Student: The target is a Rid family hydrolase from Actinomycetes: MTIILETTSVDESGRLVHAEDAAAQLCLAFERLEAALAARGLEASSIVRLRVRARAPADAADLADLVAEWLDGAPVPVDLIDVAHLALPGTLVELSAQVIPTSPDPKDRP

The starting minibinder is: SNSYFDKYNKEIYSRLSPEVAKRWEEVVKEAEEKGLYLIIILLEETLIFILIDKEGKIRRIKVPLN

Backbone model:
């Protein structure tokens, strides 16, 4: 079963955090993704594809470096996609993770 | 200074205990002294400091607010 988790820099009160700073927005989106995985009992190793939709292409190399640092060598396919618009004004980055839940404990598999 | 960043940080800082505020000030000082880009996030009652150097290396410091 495939799960899609989408995160942004919009906080739980609906406010955009770190307006005009794509790197900061990406970092917050990653922290929210980690929290969403943890809430489901999953880890980043459950991610099979990562998509980063970004509005500010001048920062694309910096965003790619941040994604690589976050992945820390994990062999996850990444799409960095340049878009004209995102859903909320001021949002520069949206993060989408395709997740396949796995059993982390072999002893629970007869 | 970035007016959006300043407003968000001031709102968070005003809600901190003296002990957590001291930790914040120490991290800000470290970032300034080492020329690191500092991102401050409040998520699920945890204050997260993200320090990014010129090579893009990231260090995270998490401080619970309770």
């Amino acid at each position: 079963m495939t799960i899609i988790l989408e995160t942004t820099s919009v906080d739980e009160s609906g406010r955009l955090v770190h307006a005009e700073d794509a790197a900061a927005q990406l970092c917050l989106a990653f922290e929210r993704l980690e929290a969403a995985l943890a809430a489901r009992g999953l880890e980043a190793s459950s991610i099979v594809r990562l998509r980063v939709r970004a509005r500010a292409p001048a920062d694309a190399a910096d965003l790619a470096d941040l994604v690589a640092e976050w992945l820390d060598g994990a062999p996850v396919p990444v799409d960095l996609i340049d878009v004209a618009h995102l859903a909320l004004p001021g949002t520069l980055v949206e993060l989408s993770a395709q997740v396949i839940p796995t059993s982390p404990d072999p002893k629970d598999r007869p | 200074s970035n007016s959006y960043f300043d407003k968000y940080n001031k709102e968070i800082y005003s809600r901190l205990s003296p002990e957590v505020a001291k930790r914040w000030e120490e991290v800000v000082k470290e970032a300034e002294e080492k020329g690191l880009y500092l991102i401050i996030i409040l998520l699920e009652e945890t204050l997260i400091f993200i320090l990014i150097d010129k090579e893009g290396k990231i260090r995270r410091i998490k401080v619970p607010l309770n």

Tutor: All structures and binding effects here are computed, and would need experiments to confirm them.

Student: True or false: substituting Y to W at position 4 and K to P at position 62 would outperform the starting binder.

Tutor: False, it is predicted to underperform. Binder Y4 rests against target A19 and E20, and binder K62 forms a salt bridge with target E31. The candidate has no reliable placement on the target. Proline removes that charge and suits strands poorly, though the bulkier tryptophan could also matter. The starting design remains our template, the best so far.

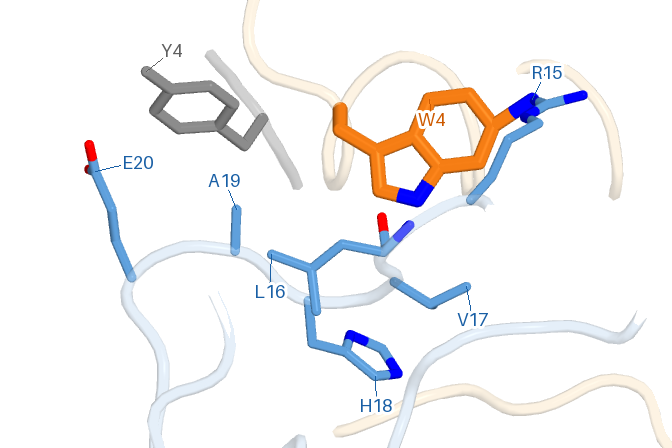
Y to W at position 4 near target H18, A19 and E20, with the old side chain gray, the new orange and the target blue. Only one of the repeated predictions is pictured each time, with dashes for its possible hydrogen bonds; the text goes by what most predictions agree on, which may be fewer bonds.

Student: Would I to M at position 48 with I to P at position 52 improve on the template?

Tutor: No, a predicted setback. These isoleucines in the binder's second strand lie against target E31 and L66, respectively. No convincing complex emerges. Proline may disrupt the strand's hydrogen bonding, but its effect cannot be separated from methionine's.

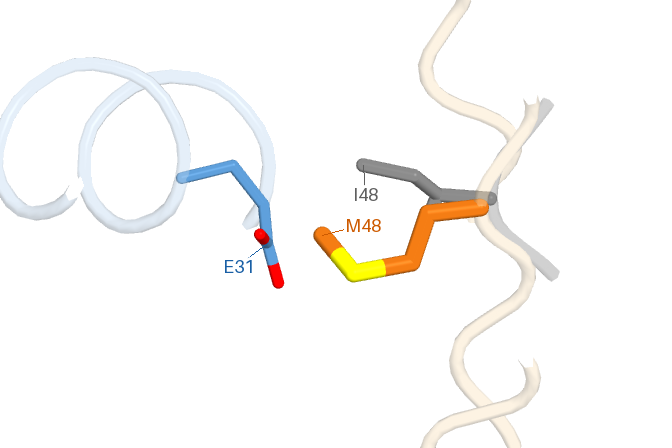
I to M at position 48, overlaid on the earlier pose beside target E31.

Student: True or false: K to R at position 57 with R to E at position 60 would cost some binding.

Tutor: True, a loss is expected. In the binder's third strand, K57 pairs with target E69, and R60 with target E31 and E34. The candidate's placement is uncertain. Position 57 stays positive, so I suspect repulsion between the new glutamate and the target's acids.

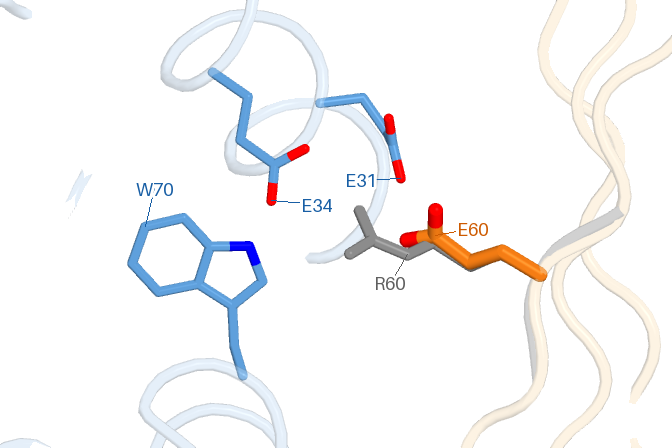
R to E at position 60, overlaid on the earlier pose near target E31, E34 and W70.

Student: Does Y to K at position 37 with I to L at position 58 strengthen the binder's hold?

Tutor: Yes, predicted binding is much stronger. In the binder's first strand, lysine turns a hydrogen bond with target D21 into a salt bridge. Binder L58 gives up isoleucine's contact with target L66, but still lies against target E69 and adds a backbone hydrogen bond to it. Either gain might outweigh the loss of binder K57's bridge to E69. This becomes the template.

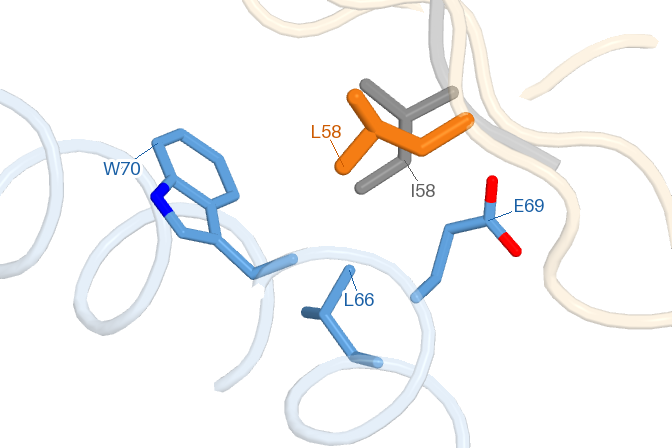
I to L at position 58, with target L66, E69 and W70.

Student: Do I to E at position 40 and E to S at position 55 make a better or worse binder?

Tutor: A much worse one, as modelled. Binder I40 makes a backbone hydrogen bond to target H18, while binder E55, in a loop, only grazes target D65. The candidate finds no dependable pose. Glutamate has the same backbone, so its charge may suit the largely nonpolar surroundings poorly, though neither substitution is tested alone.

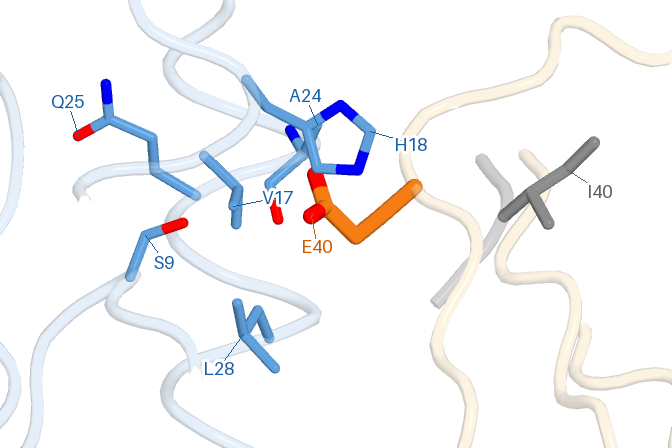
I to E at position 40, overlaid on the earlier pose near target V17, H18, A24 and L28.

Student: Can Y to W at position 8 with R to Y at position 60 be regarded as beneficial?

Tutor: No, it is predicted to be highly detrimental. Y8, in the binder's first helix, sits against target V17 and H18, where tryptophan may fit poorly. Tyrosine cannot replace binder R60's salt bridges to target E31 and E34. Either could explain why no trustworthy pose appears.

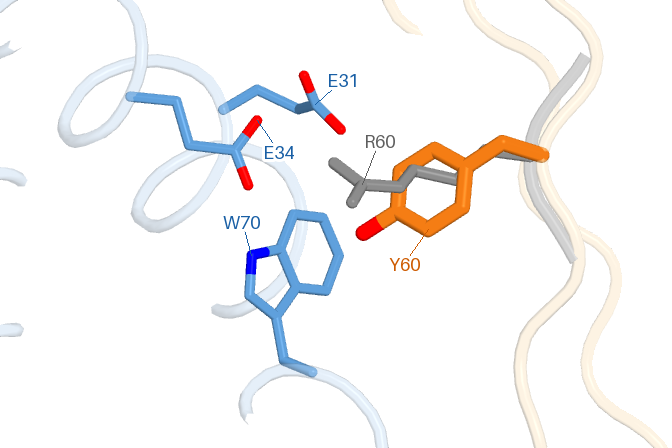
R to Y at position 60, overlaid on the earlier pose near target E31, E34 and W70.

Student: True or false: N to R at position 2 with K to I at position 57 would outperform the template.

Tutor: False, it is expected to underperform. Binder position 2 makes no lasting target contact either way, and isoleucine at 57 just brushes target E69, as the template's lysine does. The contacts leave this decline unexplained.

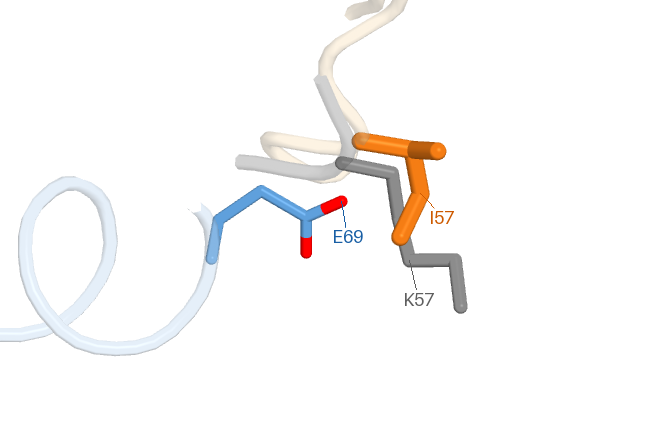
K to I at position 57, beside target E69.

Student: Would W to F at position 24 with E to D at position 55 improve our binder?

Tutor: Yes, a predicted improvement, and our new template. Position 24, in the binder's second helix, has no steady target contact with either ring, and the shorter acid at 55 loses a glancing touch on target D65. No new contact explains the gain.

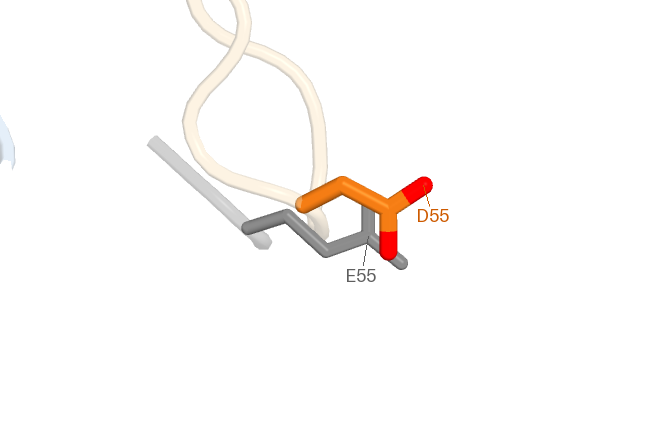
E to D at position 55, with no target residue close enough to draw.

Student: True or false: S to A at position 14 would cost some binding.

Tutor: False, predicted binding is retained at about the same level. Neither side chain on the binder's first helix engages the target consistently. Elsewhere, a salt bridge from binder K62 to target E34 disappears at little apparent cost. The template keeps its serine.

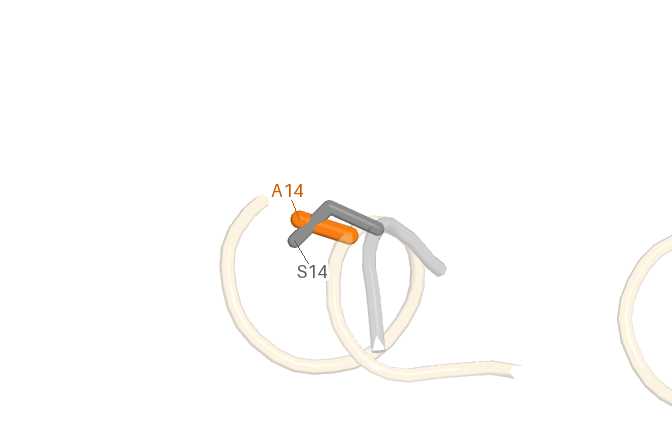
S to A at position 14, with no target residue close enough to draw.

Student: Does K to E at position 7 with E to G at position 45 strengthen the hold?

Tutor: Yes, the modelled hold strengthens, so both carry forward. Binder position 7 makes no stable target contact before or after, and loop position 45 still only skims target E12. Binder D6 gains a hydrogen bond to target H18, while binder K62's bridge to target E34 drops out. The new bond may help, but neither substitution can claim it alone.

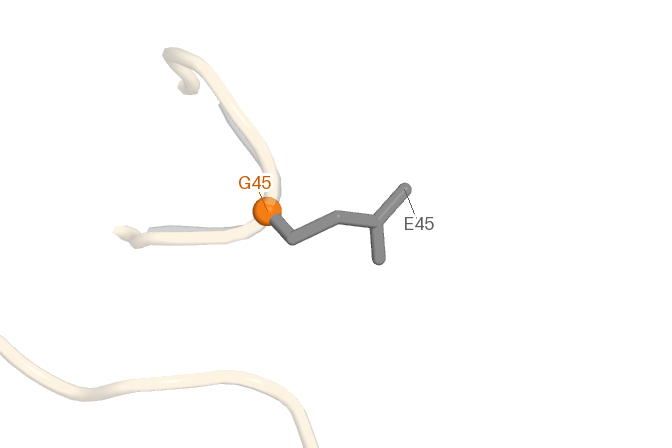
E to G at position 45, with no target residue close enough to draw.

Student: Does N to D at position 9 make a better or worse binder?

Tutor: A better one by prediction, and it becomes the template. Both residues, in the binder's first helix, make only marginal contact with target H18. A negative charge might suit that histidine's neighborhood, but no new bond confirms this.

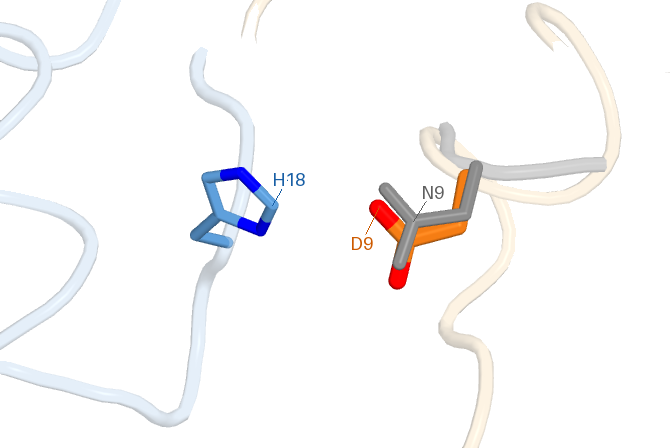
N to D at position 9, beside target H18.

Student: Can I to V at position 41 be considered beneficial?

Tutor: No, it is computed to be detrimental. I41, in the binder's first strand, covers target C27 and L28. Valine touches L28 and E31 instead, and binder K62 loses its bridge to target E31. Being one carbon smaller, valine probably covers this nonpolar patch less fully.

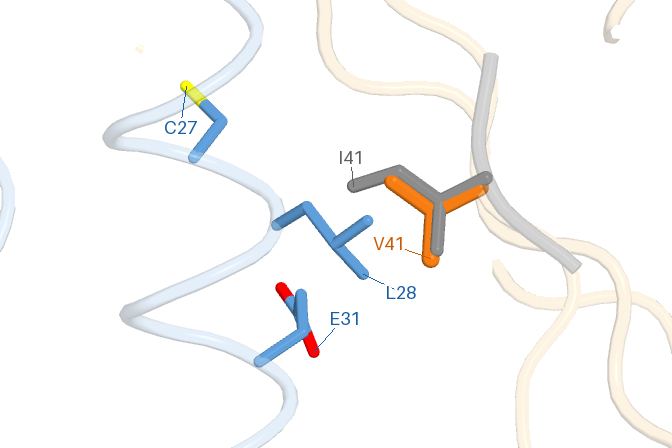
I to V at position 41, with target C27, L28 and E31.

Student: True or false: Y to L at position 8 would outperform the template.

Tutor: False, it is predicted to fall far short. Leucine loses the tyrosine's contacts with target V17 and H18, and binder D6's hydrogen bond to H18 goes too. Binder K62 regains target E34, without rescuing it. The tyrosine's particular shape seems to matter, since the candidate carrying tryptophan here also fares badly.

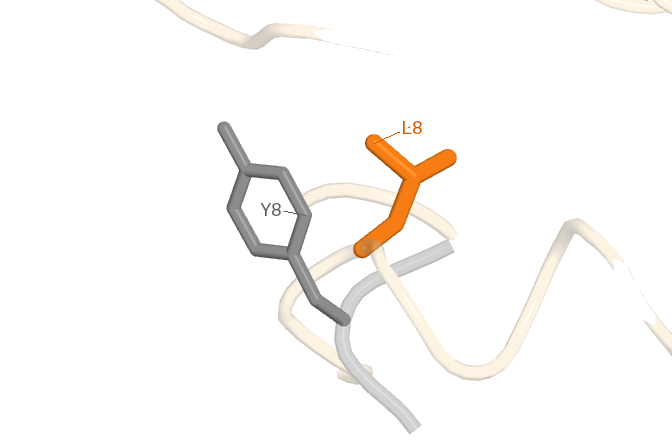
Y to L at position 8, with the old binder overlaid on the new pose and no target residue close enough to draw.

Student: Would L to V at position 43 with E to I at position 44 be an improvement?

Tutor: No, a large predicted setback. Binder L43 nestles against target E12, E31 and R32, whereas valine only brushes target L28, E31 and A35. In the adjoining binder loop, I44 loses E44's backbone hydrogen bond to target E12 and merely grazes A35. Both losses plausibly contribute, and binder K62's renewed bridge to target E34 does not compensate.

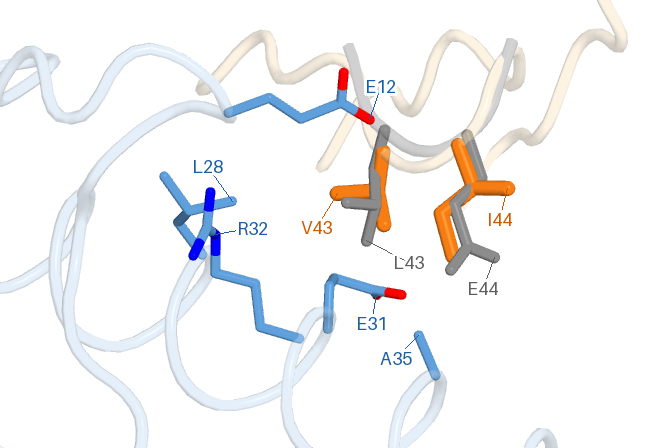
L to V at position 43 and E to I at position 44, with target E12, L28, E31, R32 and A35.

Student: True or false: I to F at position 39 would cost some binding.

Tutor: True, a great deal is predicted to be lost. I39, in the binder's first strand, fits against target A24 and C27. Phenylalanine adds target A23, and binder I41 picks up target E31, but binder K37's salt bridge to target D21 breaks. The ring may be too bulky, shifting the strand: more contact need not mean a better fit.

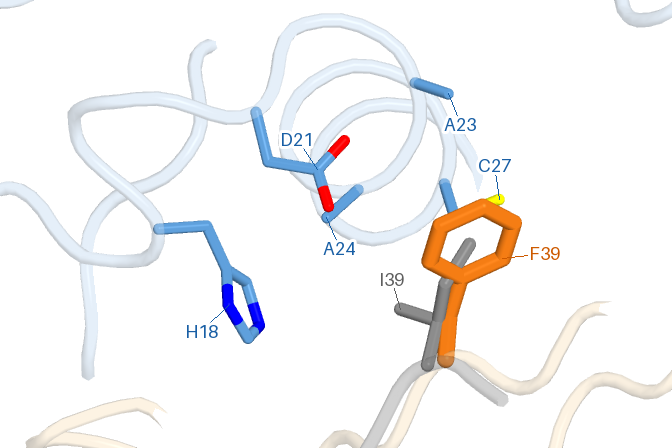
I to F at position 39, with target D21, A23, A24 and C27.

Student: Does D to G at position 6 with I to L at position 48 strengthen the hold?

Tutor: No, predicted binding gets much weaker. Glycine removes binder D6's hydrogen bond to target H18. Binder L48 still meets target E31, but binder I50, L58 and R60 all lose contact with target W70. The sheet may have shifted, though either substitution could be responsible.

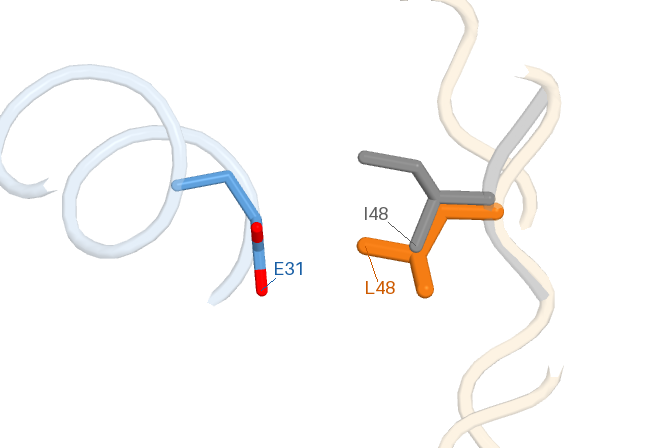
I to L at position 48, beside target E31.

Student: Which design is best overall, and what does this target want?

Tutor: The template that gains aspartate at position 9, predicted to bind far better than the start: SNSYFDEYDKEIYSRLSPEVAKRFEEVVKEAEEKGLKLIIILLEGTLIFILIDKDGKLRRIKVPLN

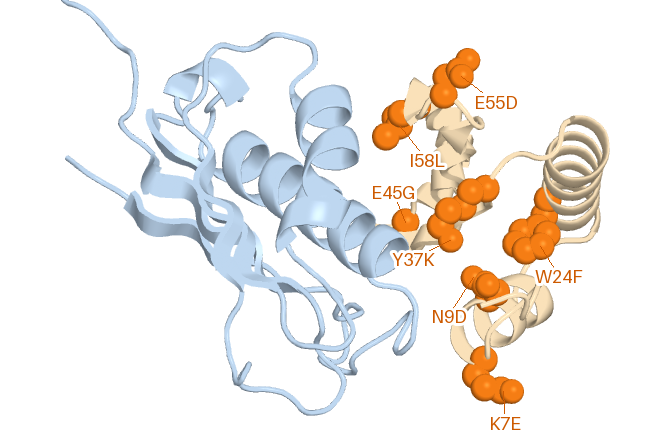
The final complex, with the target pale blue, the binder pale orange and side chains that differ from the start as orange spheres.

Tutor: The predictions favor a nonpolar sheet against the target's helices: binder I39 and I41 over target A24, C27 and L28, L43 and I48 by target E31, and I50 and L58 on target W70. Around it they favor positive charges, with binder K37 facing target D21, R60 facing E31 and E34, and K62 facing E31.

Along the target's loop, they favor binder Y8 against V17 and H18, D6 bonding to H18, E11 pairing with R15, and backbone bonds from binder I40 and E44 to H18 and E12. Aspartate is preferred to asparagine at binder position 9.

Single substitutions argue against leucine at binder position 8, phenylalanine at 39 and valine at 41. Paired ones suggest, less firmly, avoiding strand prolines, an acid at 40, a shorter side chain at 43, and the loss of D6 or R60.